Reading an antibody interface with a DUF3303 protein

An arginine sits on a loop of the target, a DUF3303 domain-containing protein from Pseudomonadaceae, and the starting antibody Fv meets it with a tyrosine and two aspartates. All structures here are computed, and each change in binding is a model's estimate rather than a measurement.

Target sequence: MALYVVTAVRVNDDDEIELFMWAKFDPNLSRGRLLEEPHIASMEDIIGAIRGGDVVEMTFETGMGTVSGEKLLEVRLPSGDVTETEDRAVPGRMISDLPRF

Starting Fv: VH: QVQLVQSGAEVKKPGASVKVSCKASGYTFTDFGMHWVRQAPGQGLEWMGYIYPDDGDTKYAQNFQDRVTMTRDTSISTAYMELSRLRSDDTAVYYCARGSWLGYYNYLYYWGQGTTVTVSS VL: DIVMSQSPSSLSASVGDRVTITCKSSQSIYNRDGIPIYLAWYQQKPGKSPKLLIYWNSRLNSGVPDRFSGSGSGTDFTLTISSLQPEDFATYYCQQAGSDSTFGQGTKLEIK

The predicted pose of the binder on its target:
């Protein structure tokens, strides 16, 4: 089981999330560290990690510091498409509030 | 609100050492690297290195490697930069600045007010 | 070490002008996906600490007016001010913000 932190998203022209910026993270290291350079993940990568039993969380930078966001969960849309959603909607800390790249 | 408050101005003779302090508030001190940057009169910014306060790990710019020591006291949320064997060309304003949380993006979001160090005979 | 080379070293301009400042890195400052996540720009006024304007090459820091923009291609990066205001006369620095940090030598923007 691995932990990933999502730090940014790229949206398409319809404001739908197309890509993620993420990295493996180990909260047990002395200062909570990325295990790799942040890099692009597709929706397939996000869903694949979740299905594989990994945890995917958001991380937000604020003026006071960095705040962990909620876990991402798999959801199936009425269209039959699979996407992600927050475990719990928190105003100001939703996936739509992540920085764009 | 994040605040970095530095110690006051110093006047030193060549060959001496100086130790500048930087007291942090408004955030979890041990979660972020603390950087030191200096600026000689009329010159640009020169990165000196950083310390991670949680474990005290440091990285120094190559041209300061043998003269700089960065330390911290986590009980009072304070970082220190000591520069030894001072020369007249070490006359500068010395800034502390807080990096980002993740350590891969070392953007300097918050800066101390600066500490003027003058080295003269 | 990565060297950041700024040009010009100084620039005179009038309020309302469009200004560009260039920064060149001696090595790639892109992540493995070609995103320039290490490039930043700072503004500094005399007697003041520097202020972060732009990070990730193109993202404005909180409170920075949208007349500021950043872009880059290859090892060449630009800061653009679309319409100068009186408060924009300052010195500007680029930075590569990777595992160590290096700054460009600065560009002083003066009123004409």

Numbering is sequential along each chain. Antibody residues are marked VH or VL, and unmarked residues are the target's. That arginine, R31, faces CDR-H2, while CDR-H3 reaches F25, L34 and T59, and CDR-L1 follows the stretch from E37 to I40. Each variant is made from, and compared with, the best design so far.

With VH Y109→R, predicted binding is reduced. This CDR-H3 tyrosine only grazes E61. Arginine could in principle pair with that glutamate, but the variant cannot be placed reliably, and the contacts leave the loss unexplained.

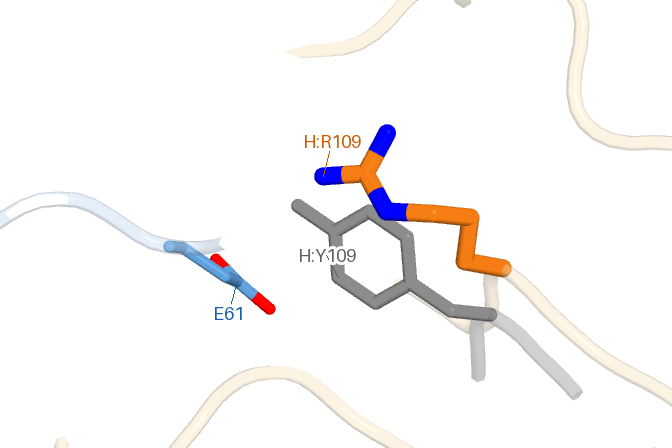
VH Y109→R near E61, with the old side chain in gray, the new one in orange and the target in blue. Only one of the repeated predictions is pictured each time, with dashes for its possible hydrogen bonds; the text goes by what most predictions agree on, which may be fewer bonds.

VH W101→L underperforms in silico. The CDR-H3 tryptophan lies against F25, T59 and T66. Leucine's position is uncertain, but it is probably too small to cover the same surface.

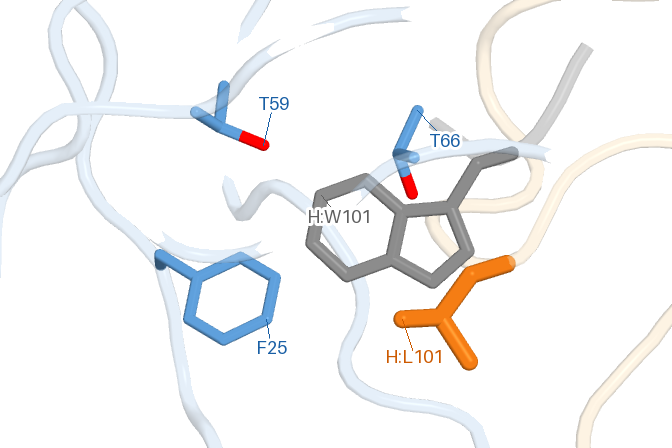
VH W101→L beside target F25, T59 and T66.

VH Y105→V leaves predicted binding about unchanged and is not kept. This CDR-H3 tyrosine rests on P38, whereas valine makes no lasting contact, so the ring's packing appears dispensable.

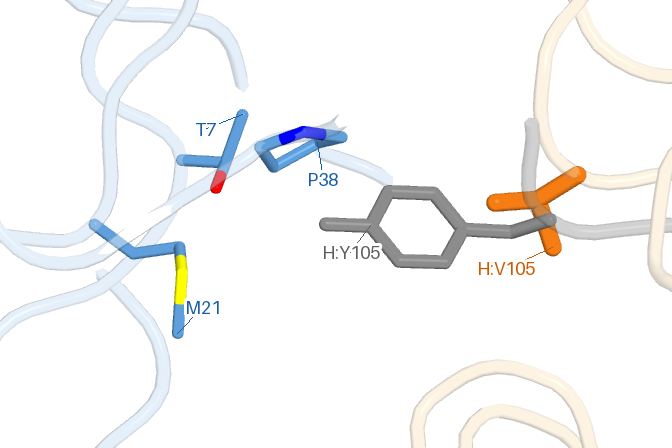
VH Y105→V with target T7, M21 and P38.

For VH Y105→T, computed binding goes down. No dependable pose shows what replaces the P38 contact. Threonine is shaped like the tolerated valine, which suggests that the position dislikes a hydroxyl close to the backbone.

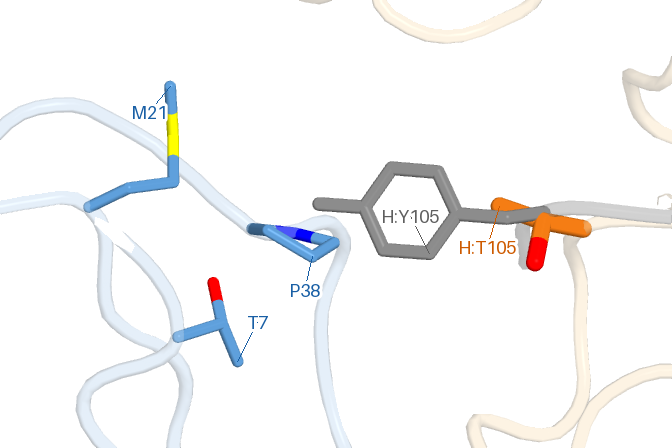
VH Y105→T with target T7, M21 and P38.

VH Y52→K is predicted to weaken binding greatly. The CDR-H2 tyrosine lies against R31, and aromatic rings are good partners for arginine's flat, charged end. Lysine plausibly brings repulsion instead, though the modelled complex is too uncertain to show it.

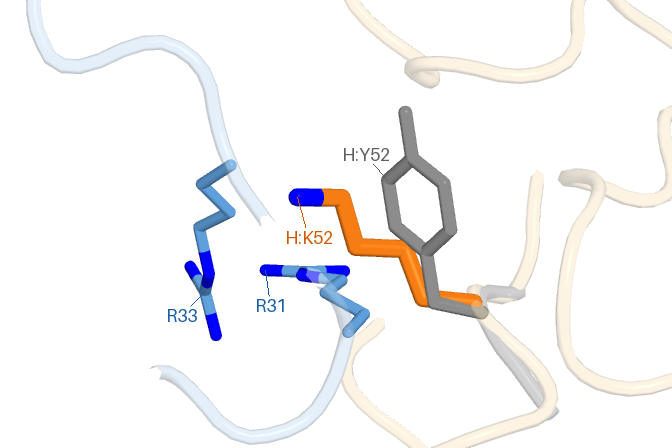
VH Y52→K, overlaid on the earlier pose, near target R31 and R33.

The predicted effect of VL D33→W is strongly negative. In CDR-L1, the aspartate fits against H39 and I40 and hydrogen-bonds to the I40 backbone. The variant has no clear pose, but a bulky indole would likely lose that bond and crowd the strand.

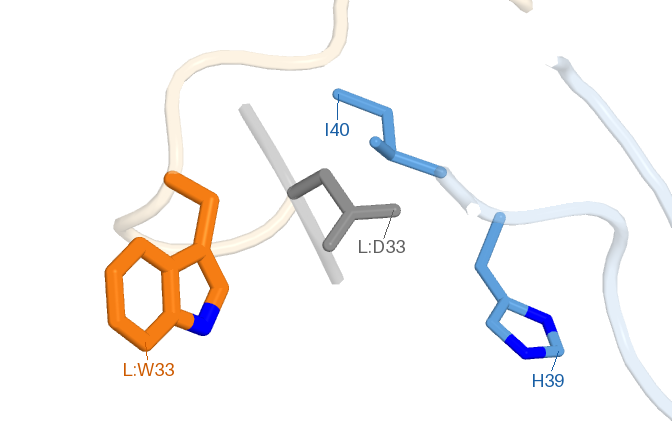
VL D33→W, overlaid on the earlier pose, beside target H39 and I40.

VL R32→N underperforms by a wide margin in silico. This CDR-L1 arginine leans on H39 while its backbone hydrogen-bonds to E37. Asparagine cannot be located with confidence; it may be too short for H39, or lack the charge that suits the acidic E36 and E37.

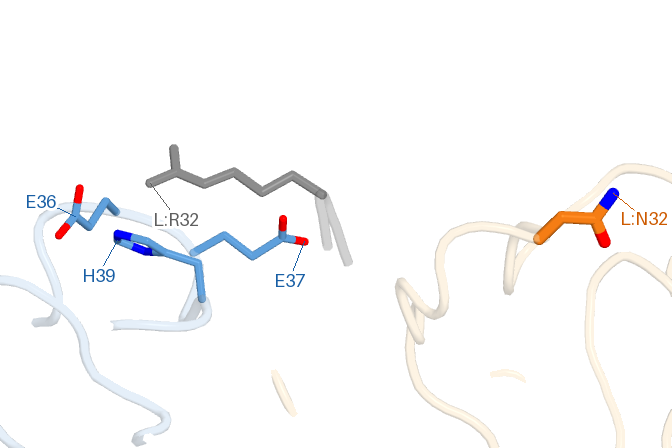
VL R32→N, overlaid on the earlier pose, with target E36, E37 and H39.

Predicted binding is reduced by VL D33→N. Asparagine nearly matches aspartate in size, yet it yields no trustworthy arrangement at H39 and I40. The charged carboxylate may be the better acceptor for the I40 backbone hydrogen bond.

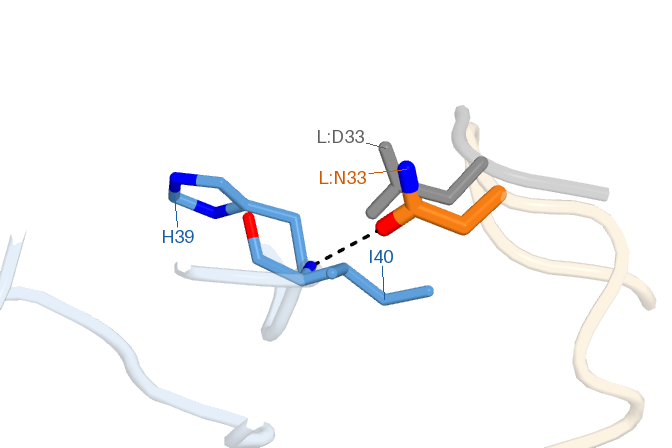
VL D33→N beside target H39 and I40.

With VL G98→R, predicted binding is improved, and this variant replaces the start as the best design so far. The CDR-L3 glycine has no stable contact, whereas arginine forms a salt bridge with E37, the likely source of the gain. VH Y104 also gains a hydrogen bond to the E37 backbone, and VL W56 meets F101.

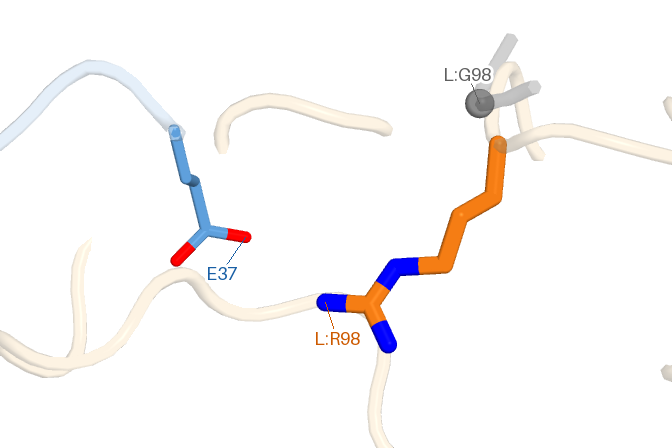
VL G98→R with target E37.

VH D31→V makes little difference to computed binding and is set aside. The CDR-H1 aspartate has no consistent partner, while valine touches R31. VH W101 also reaches R31 and VL I35 reaches F101, so added contacts alone do not guarantee a better prediction.

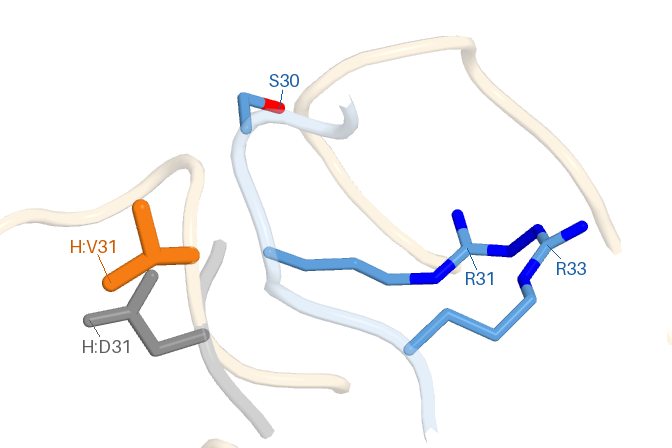
VH D31→V near target S30, R31 and R33.

The predicted effect of VH D57→W is roughly neutral, so the aspartate stays. Its salt bridge from CDR-H2 to R31 gives way to tryptophan packing against the same arginine, perhaps an even trade. Elsewhere, VH Y52 picks up S30 and VH F32 leaves G65.

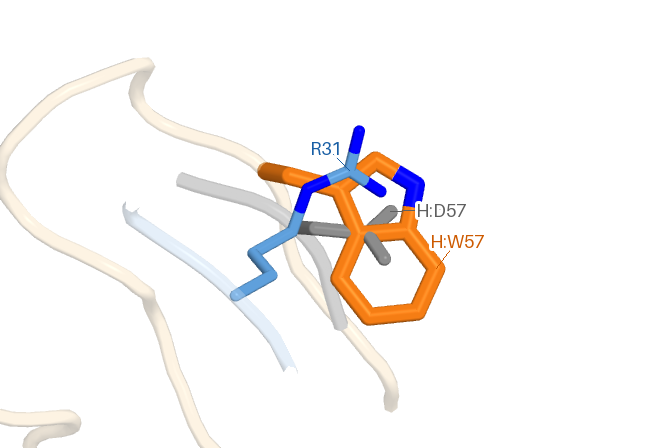
VH D57→W with target R31.

When VH W101→I and VL D33→L are made together, computed binding goes down sharply. The tryptophan that covers F25, T59 and T66 and the aspartate that bonds to I40 both become aliphatic, and no reliable pose emerges. Both positions are sensitive to other swaps, but this loss cannot be divided between them.

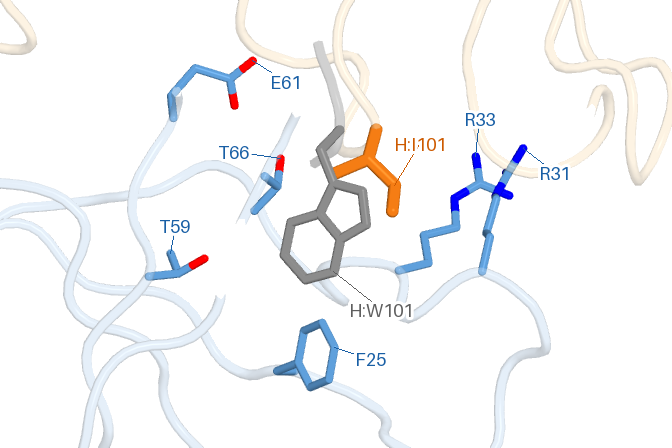
VH W101→I with target F25, R31, R33, T59, E61 and T66.

VL D33→P is predicted to weaken binding severely. Proline has no side-chain acceptor for the I40 backbone, and its ring may distort CDR-L1 beside H39. Both points are inferences, since the variant's placement is uncertain.

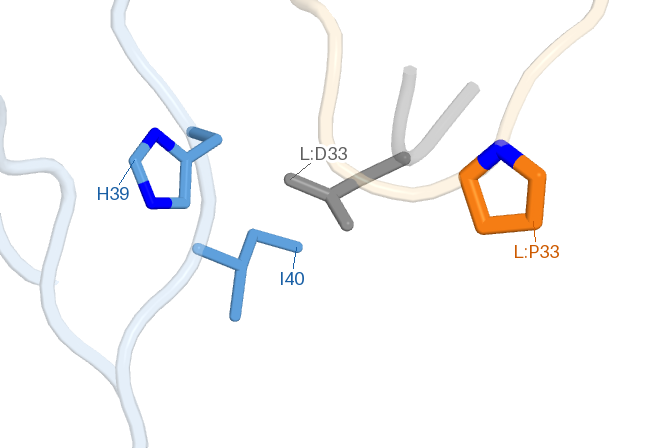
VL D33→P, overlaid on the earlier pose, beside target H39 and I40.

VH G103→D outperforms the best design so far in silico and is carried forward. The CDR-H3 glycine only brushes G32. Aspartate lies against R33, hydrogen-bonds to the L34 backbone and pairs its own backbone with that of G32. An acid probably suits this arginine-bearing loop and helps seat its neighbours: VH D54 and VH W101 gain bonds to the S30 backbone, and VH W101 meets R31. In exchange, VH Y104 loses its bond to the E37 backbone, and VL R32 loses a salt bridge with E36.

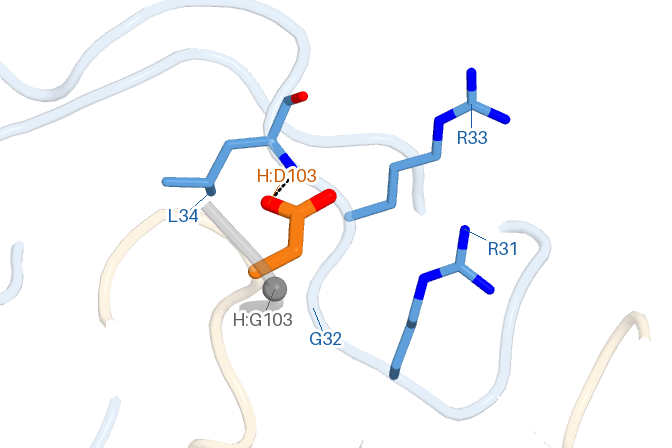
VH G103→D with target R31, G32, R33 and L34.

For VL Y30→D together with VL R32→K, the predicted effect is positive, and both CDR-L1 swaps are kept. Aspartate skims E37 as tyrosine does, and lysine retains arginine's H39 contact and backbone bond to E37. The gains lie farther off, where VH Y109 hydrogen-bonds to E61, VH Y110 bonds to the G63 backbone and VL W56 touches M21. The local contacts do not explain the improvement, and neither swap can be credited alone.

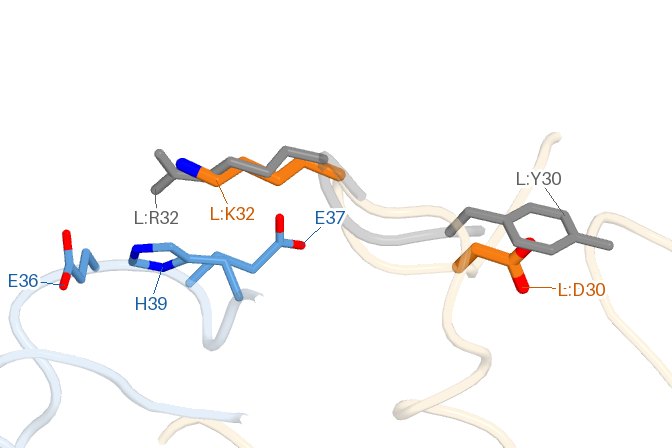
VL Y30→D and VL R32→K with target E36, E37 and H39.

Computed binding goes down with VH L102→Q. The CDR-H3 leucine nestles among G32, L34, T59 and T66, with a backbone bond to T66. Glutamine bonds to the G32 and L34 backbones and touches R33 and L34, but leaves T59 and T66. CDR-H1 gains contacts with M64 and E61, while VH D54 and VH W101 lose their S30 bonds and VH D55 loses L29. The new polar bonds apparently cannot replace leucine's nonpolar packing.

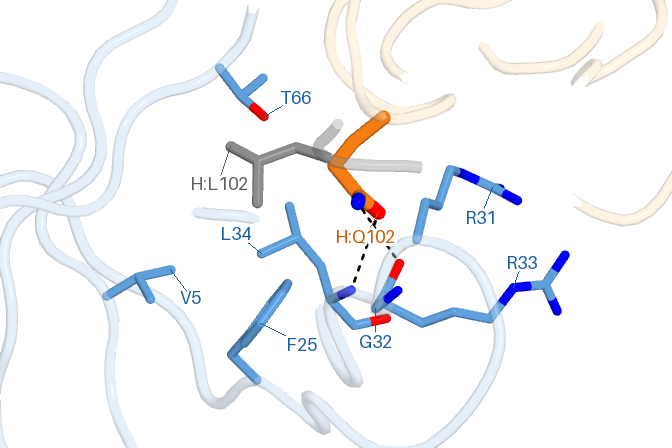
VH L102→Q with target V5, F25, R31, G32, R33, L34 and T66.

The best design overall carries VH G103→D, VL Y30→D, VL R32→K and VL G98→R. It far outperforms the start in silico, and its interface is modelled with moderate confidence. The salt bridge from VL R98 to E37 does not appear among its contacts, so that pairing may not persist.

Final Fv: VH: QVQLVQSGAEVKKPGASVKVSCKASGYTFTDFGMHWVRQAPGQGLEWMGYIYPDDGDTKYAQNFQDRVTMTRDTSISTAYMELSRLRSDDTAVYYCARGSWLDYYNYLYYWGQGTTVTVSS VL: DIVMSQSPSSLSASVGDRVTITCKSSQSIDNKDGIPIYLAWYQQKPGKSPKLLIYWNSRLNSGVPDRFSGSGSGTDFTLTISSLQPEDFATYYCQQARSDSTFGQGTKLEIK

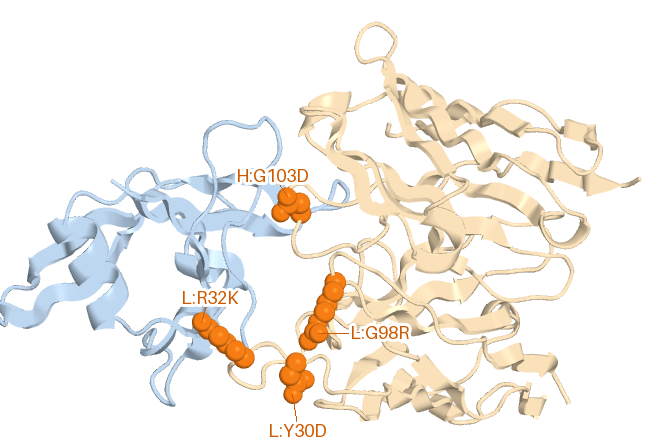
The whole final complex, with the target in pale blue, the binder in pale orange and side chains that differ from the start as orange spheres.

Against this target, the predictions favor acidic and aromatic side chains around the loop from S30 to L34, supplied by VH D54, VH D55, VH D103 and VH Y52. Over T59 and T66 they favor a large aromatic at VH W101 and a nonpolar residue at VH L102. VH Y104 spans L34 to P38, and tyrosine is preferred to arginine at VH Y109, beside E61. Along E37 to I40, they favor long basic side chains at VL K32 and VL R98, and aspartate at VL D33 over every replacement tried.

There is some latitude at VH D31, VH D57 and VH Y105, although the last accepts valine more readily than threonine. The predictions disfavor a lysine at VH Y52 facing R31, a smaller side chain at VH W101, a polar one at VH L102, a short neutral one at VL K32, and loss of the carboxylate that meets the I40 backbone.